A tryptophan on a helix of the target, a protein kinase or possibly one domain of it, lies within reach of both helices of an 82-residue minibinder. Aliphatic side chains continue the site along the target helix, and a patch rich in arginine and lysine faces the binder's second helix. All structures and all effects of substitution described here are computed predictions, not measurements.

Target sequence: MSYRKMTEGDVVAIVRFLESYRSDENVIRWQDVEAFSKFTRQALNAHPKIKAAYRSAKDRLADARQVESSPAPVCGVSVELAEEIESLRKKIAVLENQQVLWRRRWYCIAYHIRQQGIQMFNVDRPVPIGSPPLSEKEVRRLLEDFDQDIPPVASHRSN

Starting binder sequence: SNLPEQSFQELSNEMQQFKQLGQQKLADAQQDLADARAAGDDELAQQLANFSQLLKDLIEDIYDVMDNFQQMFNDFEREFMQ

Co-folded model of the target and the binder:
Amino acid sequence: MSYRKMTEGDVVAIVRFLESYRSDENVIRWQDVEAFSKFTRQALNAHPKIKAAYRSAKDRLADARQVESSPAPVCGVSVELAEEIESLRKKIAVLENQQVLWRRRWYCIAYHIRQQGIQMFNVDRPVPIGSPPLSEKEVRRLLEDFDQDIPPVASHRSN
Amino acid sequence: SNLPEQSFQELSNEMQQFKQLGQQKLADAQQDLADARAAGDDELAQQLANFSQLLKDLIEDIYDVMDNFQQMFNDFEREFMQ
Repeated sequence: MSYRKMTEGDVVAIVRFLESYRSDENVIRWQDVEAFSKFTRQALNAHPKIKAAYRSAKDRLADARQVESSPAPVCGVSVELAEEIESLRKKIAVLENQQVLWRRRWYCIAYHIRQQGIQMFNVDRPVPIGSPPLSEKEVRRLLEDFDQDIPPVASHRSN
Repeated sequence: SNLPEQSFQELSNEMQQFKQLGQQKLADAQQDLADARAAGDDELAQQLANFSQLLKDLIEDIYDVMDNFQQMFNDFEREFMQ
């Protein structure tokens, strides 16, 4: 099954869909966007403009639910409940940042392993018992190699 | 620092525990909603209904993070285990 690249025209169409989305329940899900666009949730969620538009649509529909149910000025929840929601949102942001750091680190590790011809199966083998510990300077040097910029995802071009 | 603070397995476990926490909070809010309705406390019931929907939205965001993490791992297996 061939991978389809998302064009700028696709992005515009998806953003317009998200900006105008309505449902009887005032709820949007990634399933709705997948059905419209024919792109996977992963591809859609990875695109910054689409992710921002999806978040905006969720917020807009959430506000519509609040207006229908309550004239309350702030999300229709008490200060205590709003603080609980904000605490959970902060935790999500932390986890998203950790995911980004792991994506970068994982790409760097895999890139360097492939350059050395090492099979990934052998990477997780434990260090032999009694191996001398690396000095702090050696550890820093090795980590600096892994902290180099992640190579761009290969966009293969004909030679 | 640019390095992850947690091991790969520790982060995966934390995401699963956070999902379970979100689901537990939703279940508790839905029970509190039922109690408020039974007591005839319409204002509290509306607040809890709104809170429950916000929790459902947050749980979807947790699933998004977990899906992206799992897809990252699957992509690396595909690219580097061939």

Each mutant is built on the current lead, initially the starting binder, and compared with it. Substitutions always refer to the binder.

## Positions 18 and 60

Consider p.Phe18Leu with p.Glu60Lys, a pair predicted to leave binding much as it is. Leu18 keeps target Lys91 and Ile92 but no longer reaches Leu88 or Leu95, while Lys60 gives up the glutamate's polar contacts. The binder shifts and its Leu21 meets target Leu88, which may partly compensate. Neither substitution is kept.

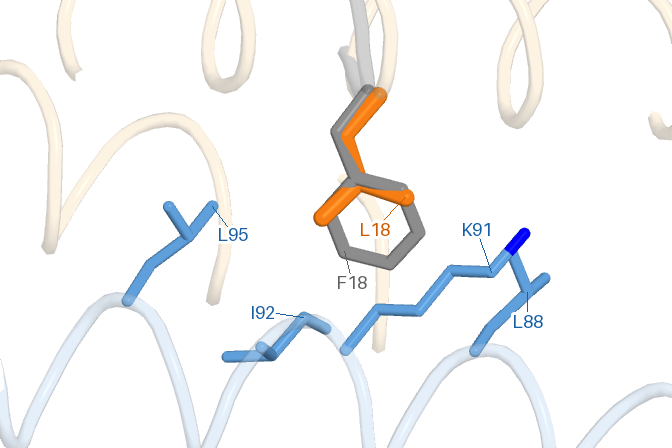
Position 18 in p.Phe18Leu, with the old side chain (gray) laid onto the pose of the new (orange), beside target Leu88, Lys91, Ile92 and Leu95 (blue). These views use one predicted model apiece and draw its polar contacts as dashes; the discussion ignores those that don't recur across predictions.

## Positions 47 and 64

Once p.Gln47Leu and p.Asp64Gln are in the sequence, affinity is expected to be lower. Gln64 loses the aspartate's hydrogen bond to target Trp30 and salt bridge with Arg41. Position 47 only grazes the target in either form, although nearby binder Asn50 releases the backbone of target Gly76. Either substitution could be responsible.

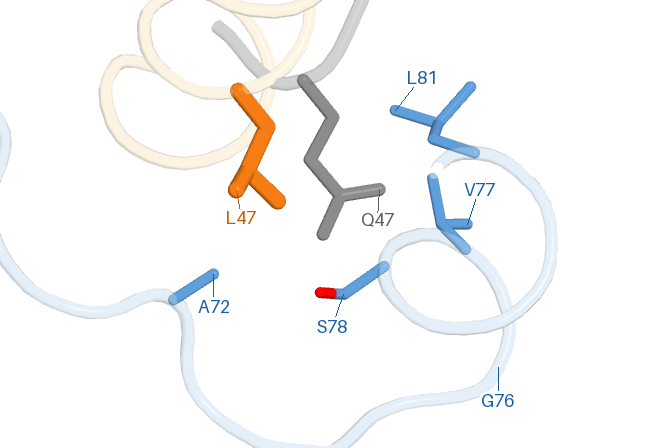
The p.Gln47Leu site with target Gly76, Val77, Ser78 and Leu81.

## Positions 7 and 55

Carrying p.Ser7Ala and p.Leu55Ala, the binder is modelled to engage the target as before. Ala7 settles against target Trp102, whereas the shortened Ala55 scarcely reaches target Ile85. Small gains and losses may cancel, and the current lead stands.

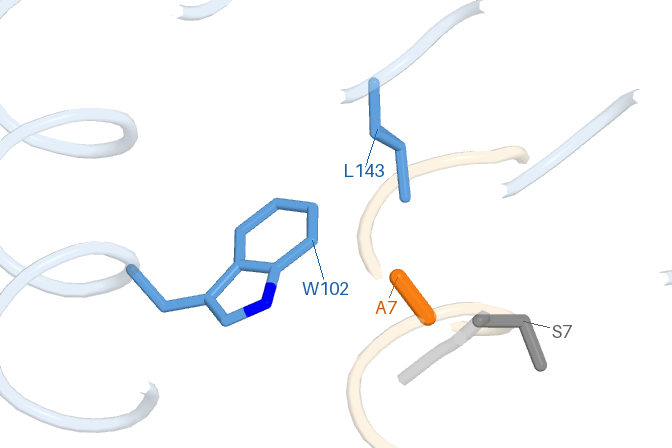
The p.Ser7Ala site with target Trp102 and Leu143.

## Positions 14 and 61

The affinity of the p.Glu14Asn, p.Asp61Pro mutant is estimated to be lower than that of the current lead. In the lead, Glu14 pairs with target Lys91, and Asp61 with target Arg55 and Lys58. The mutant cannot be placed reliably, so its contacts are unknown. Lost charges and a helix-disrupting proline are both plausible causes.

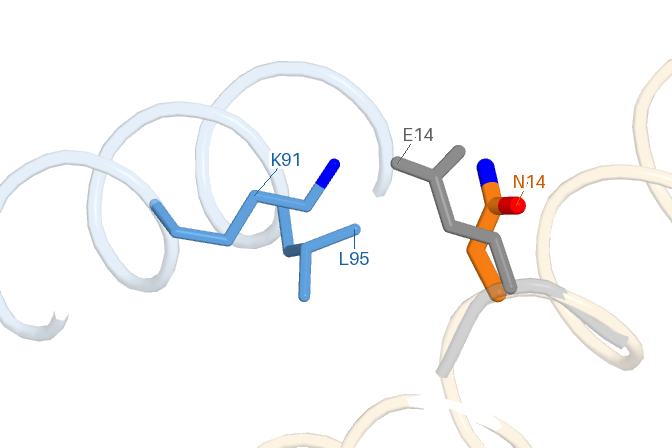
The p.Glu14Asn site, with the mutant laid onto the earlier pose, beside target Lys91 and Leu95.

## Positions 3 and 64

With p.Leu3Tyr and p.Asp64Gln installed, the binder is predicted to prove about equivalent, and the lead is unchanged. Tyr3 remains marginal, brushing target Leu101. Gln64 again loses target Trp30 and Arg41, but here hydrogen-bonds to Asn45, which may explain why this pairing is better tolerated than the one with p.Gln47Leu.

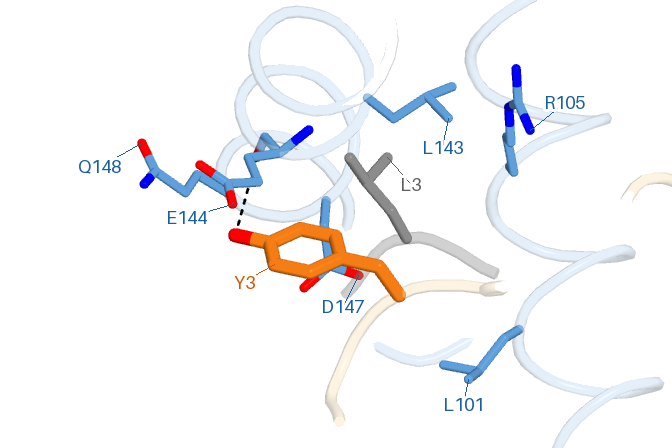
The p.Leu3Tyr site with target Leu101, Arg105 and Asp147.

## Position 51

The p.Phe51Tyr mutant, set against the current lead, is computed to be an equivalent binder. The ring still rests on target Leu81 and Ile85, and packing against Glu84 gives way to a hydrogen bond. The added hydroxyl seems to bring no net benefit and is not retained.

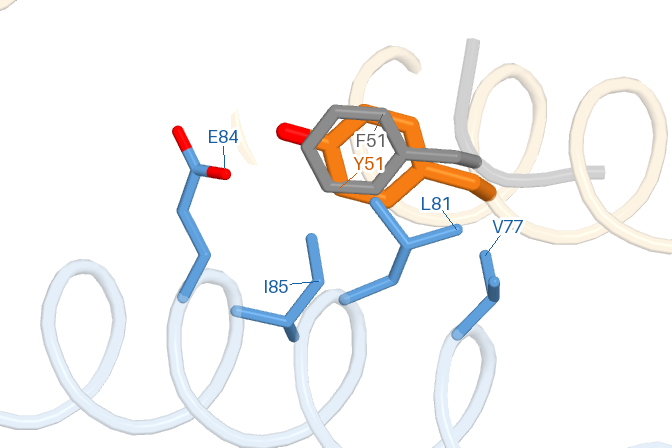
The p.Phe51Tyr site with target Val77, Leu81, Glu84 and Ile85.

## Positions 60 and 75

Consider p.Glu60Val with p.Asp75Glu, which together leave predicted binding about level. Valine cannot reproduce the glutamate's bonds to target Tyr54 and Lys58, but the longer Glu75 reaches target Arg103. That new salt bridge may offset the loss. Neither substitution is carried forward.

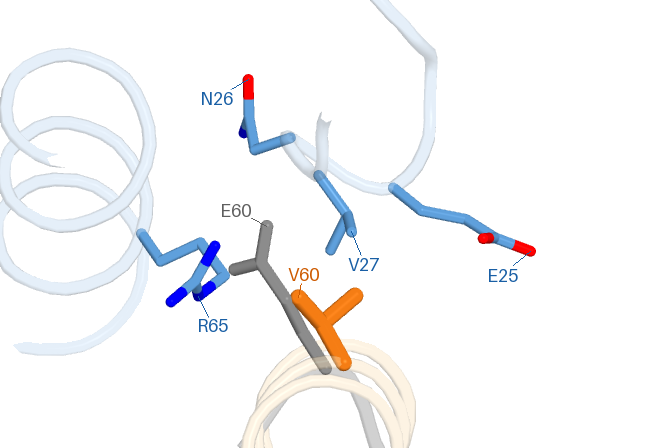
The p.Glu60Val site, with the old binder laid onto the new pose, near target Glu25, Asn26, Val27 and Arg65.

## Positions 54 and 68

Once p.Leu54Ala and p.Asn68Asp are introduced, affinity is expected to be essentially unchanged, so the lead remains. Ala54 still touches target Ile85. Asp68 trades a hydrogen bond to target Asn45 for a salt bridge with Arg55, while binder Asp67 takes over Asn45, apparently an even exchange.

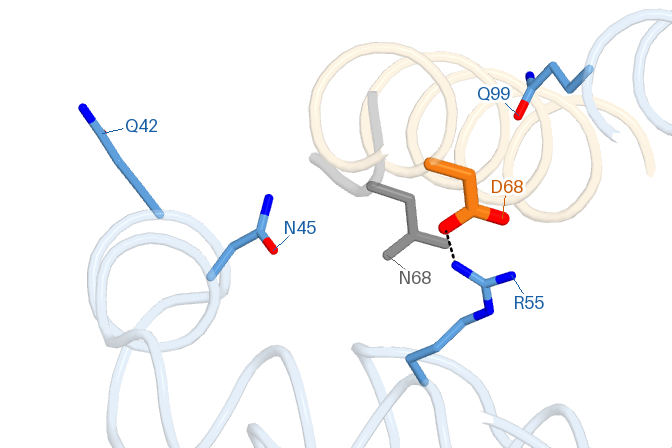
The p.Asn68Asp site with target Gln42, Asn45, Arg55 and Gln99.

## Positions 2 and 63

Bearing p.Asn2Ser and p.Tyr63Glu, the binder is predicted to engage the target far more readily. Tyr63 only skims target Arg41, whereas Glu63 forms a salt bridge with it, joining binder Asp64 at that positive charge. Position 2, in a loop, has no stable contact before or after. The glutamate is therefore the likelier cause, though it is not tested alone. This mutant becomes the current lead.

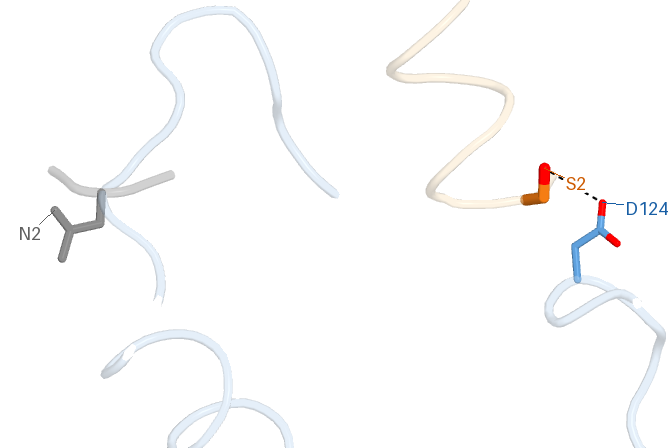
The p.Asn2Ser site, with the old binder laid onto the new pose, near target Asp124.

## Positions 48 and 64

The affinity of the p.Leu48Phe, p.Asp64Glu mutant is estimated to be close to that of the current lead. Phe48 lies against target Leu81, and as the binder shifts, Glu64 leaves target Trp30, Arg41 and Asn45 for Lys51 and Arg55. The basic patch appears broad enough to offer a longer acid other partners. The pair is not adopted.

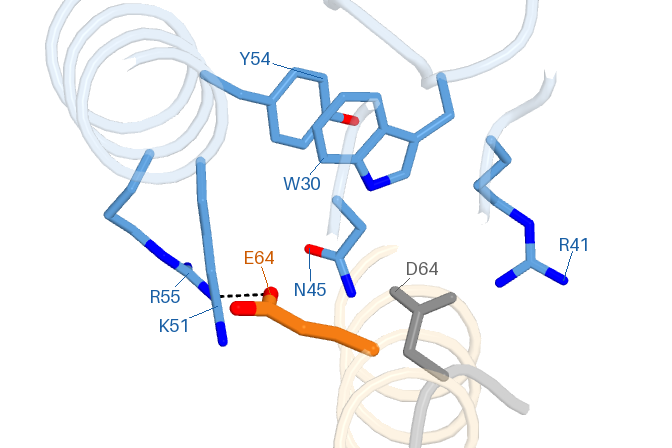
The p.Asp64Glu site with target Trp30, Arg41, Asn45, Lys51 and Arg55.

## Position 60

With p.Glu60Tyr installed, the binder is expected to prove far inferior. In the lead, Glu60 lies against target Trp30 and Tyr54, hydrogen-bonds to the latter and pairs with Lys58. The bulky, neutral tyrosine turns instead to target Val27 and the Ile28 backbone, and the binder moves. Earlier double mutants tolerate losing this glutamate, so its importance probably depends on the surrounding sequence and on what replaces it.

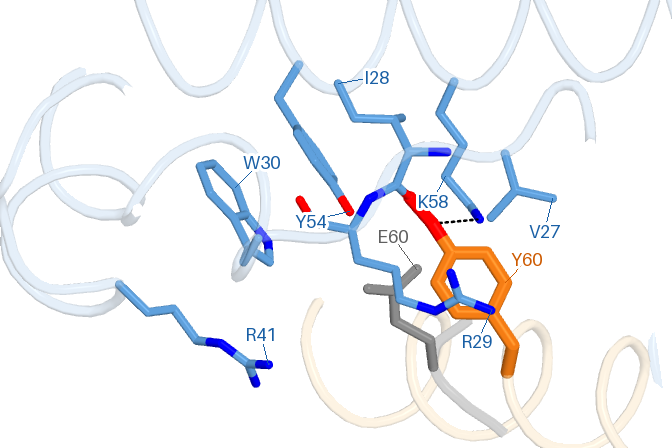
The p.Glu60Tyr site with target Val27, Ile28, Trp30, Tyr54 and Lys58.

## Positions 55 and 60

The p.Leu55Phe, p.Glu60Ala mutant, set against the current lead, is modelled as a much weaker binder. Phe55 spreads across target Leu81, Ile85 and Leu88, but Ala60 hardly reaches target Lys58, and in the altered pose binder Asp61 loses target Arg55. Added hydrophobic contact apparently fails to replace the polar network, although the larger ring may itself displace the binder.

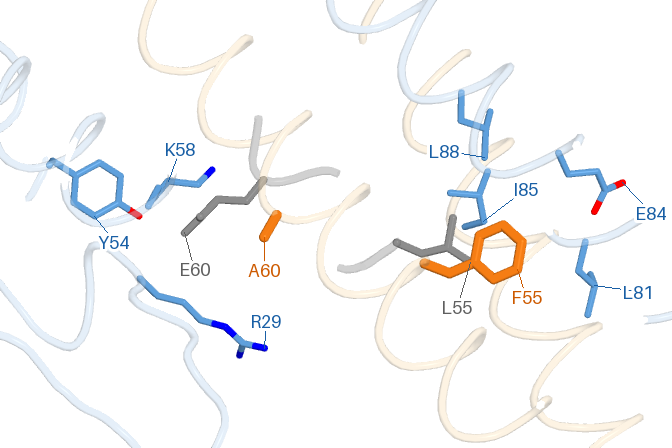
The p.Leu55Phe and p.Glu60Ala sites with target Tyr54, Lys58, Leu81, Ile85 and Leu88.

## Positions 25 and 79

Consider p.Lys25Asn with p.Glu79Tyr, which together worsen predicted binding. Asn25 reduces a salt bridge with target Glu84 to a hydrogen bond. Tyr79 contacts target Ala110, Arg114 and Met120 but loses the backbone hydrogen bond to Arg114. Each substitution removes a charge beside an opposite one, so either may contribute.

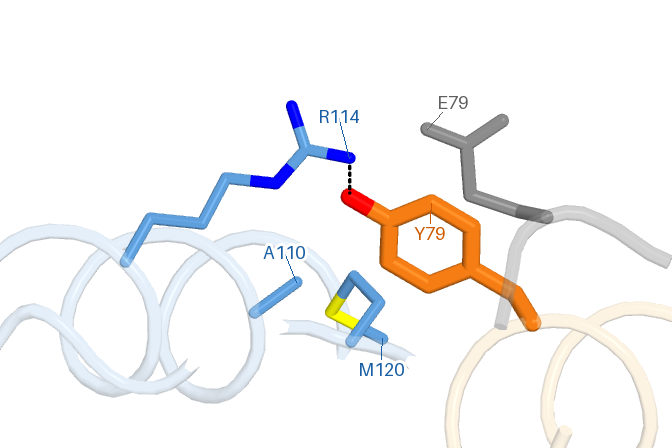
The p.Glu79Tyr site with target Ala110, Arg114 and Met120.

## Position 22

Once p.Gly22Leu is in the sequence, affinity is predicted to be higher. Glycine makes no lasting contact, whereas leucine reaches target Leu88, extending the hydrophobic face beside binder Phe18. Leucine also favors helix formation, which may help explain new contacts farther along the first helix: binder Leu3 meets target Trp106, and binder Ser7 hydrogen-bonds to target Trp102 and Trp106. Although binder Asp61 loses target Arg55, this mutant becomes the current lead.

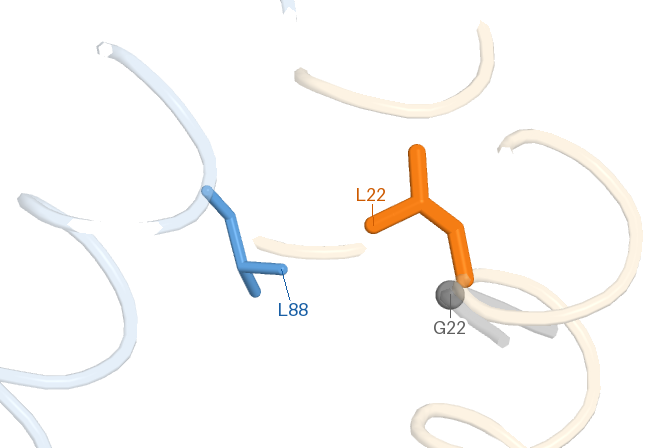
The p.Gly22Leu site with target Leu88.

## Alanine at position 10

Carrying p.Glu10Ala, the binder is computed to engage the target as before. Neither side chain holds a persistent target contact, consistent with a position outside the interface. The lead keeps its glutamate.

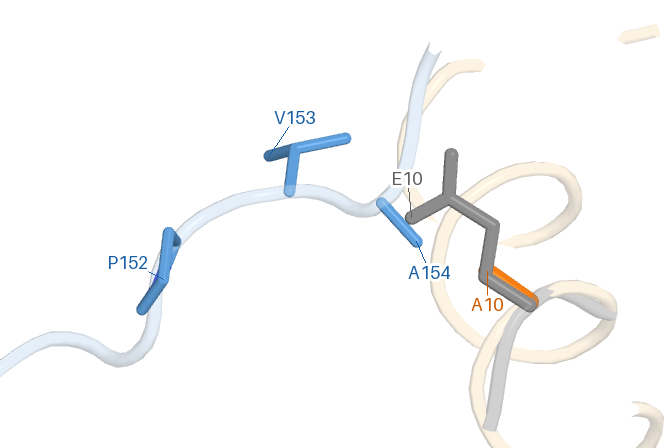
The p.Glu10Ala site with target Pro152, Val153 and Ala154.

## Positions 62 and 79

The affinity of the p.Ile62Leu, p.Glu79Tyr mutant is estimated to be far below that of the current lead. Leu62 sits more firmly on target Ile92, but Tyr79 only brushes target Arg114, losing the backbone hydrogen bond. The binder shifts, separating its Leu3 and Pro4 from target Trp106. Tyr79 again accompanies a loss, which suggests, without isolating, a cost at that position.

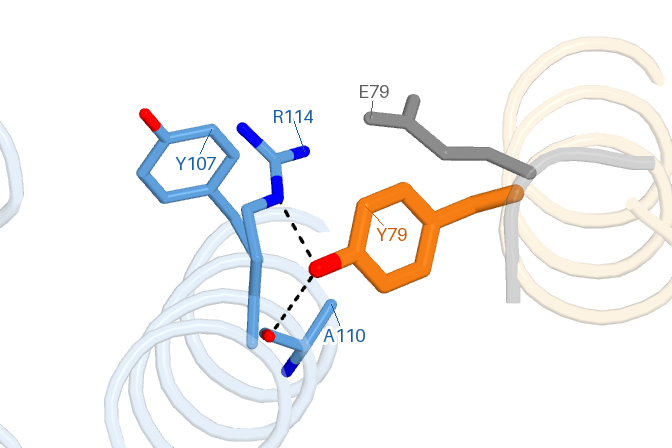
The p.Glu79Tyr site with target Tyr107, Ala110 and Arg114.

## Isoleucine at position 10

With p.Glu10Ile installed, the binder is predicted to prove inferior. Ile10 gains a contact with target Glu136 where glutamate has none, so the contacts do not readily explain the result. Since alanine is tolerated, lost charge is an unlikely cause; a branched hydrophobic side chain may simply suit this helical position poorly.

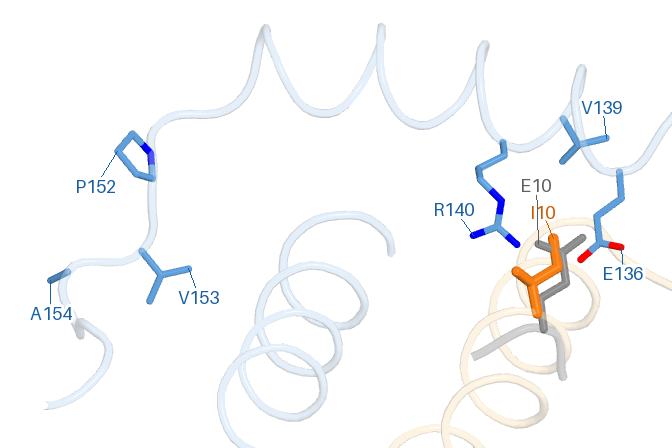
The p.Glu10Ile site with target Glu136, Val139 and Arg140.

## Positions 8 and 48

The p.Phe8Tyr, p.Leu48Lys mutant, set against the current lead, is expected to be a much weaker binder. Tyr8 stays on target Trp102, and Lys48 loses only a glancing contact with target Leu81. Elsewhere, binder Gln46 and Gln53 release target Ser69 and Val27. These modest changes do not account for so large a drop, though added polarity near hydrophobic surfaces may contribute.

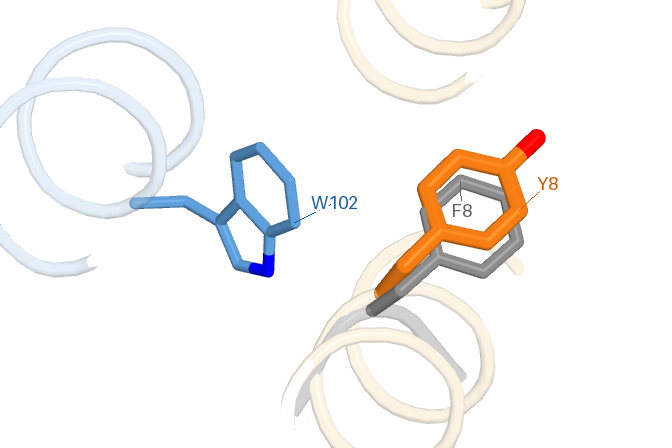
The p.Phe8Tyr site with target Trp102.

## The resulting design

The best design overall carries p.Asn2Ser, p.Gly22Leu and p.Tyr63Glu. It is predicted to bind far better than the starting binder, and its interface is modelled with confidence.

Final binder sequence: SSLPEQSFQELSNEMQQFKQLLQQKLADAQQDLADARAAGDDELAQQLANFSQLLKDLIEDIEDVMDNFQQMFNDFEREFMQ

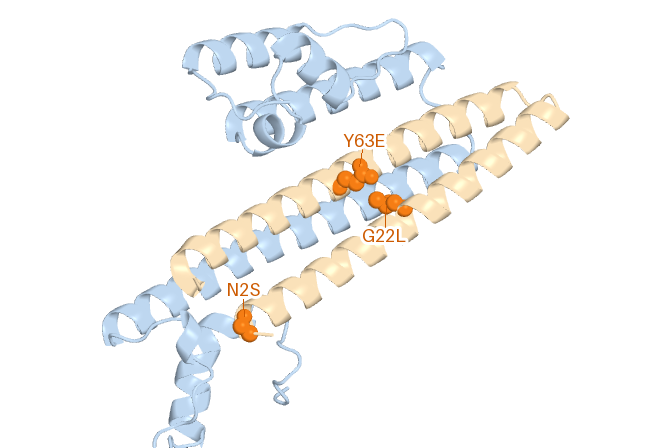
The whole final complex, with the target in pale blue, the binder in pale orange and the side chains that differ from the start as orange spheres.

The predictions favor a continuous hydrophobic face along the target helix. Binder Phe51, Leu54 and Leu55 cover target Ile85, while binder Phe18, Leu22 and Leu58 gather around target Leu88 and Ile92. Binder Phe8, Phe69, Met72, Phe73 and Phe76 enclose target Trp102, the tryptophan that both helices reach, and binder Phe80 continues toward target Met120. Leucine at position 22 is the only gain shown by a single substitution; smaller side chains at 18, 54 and 55 are tolerated in the pairs examined.

Opposite the basic patch, the predictions favor acids: binder Asp57 for target Arg65, Glu60 and Asp61 for target Lys58, and Glu63 and Asp64 for target Arg41, with some latitude at position 64. They argue against tyrosine at 60 and isoleucine at 10. Less directly, since the evidence comes from paired substitutions, they also disfavor alanine at 60, proline at 61, tyrosine at 79, and added polarity at 8 and 48 together.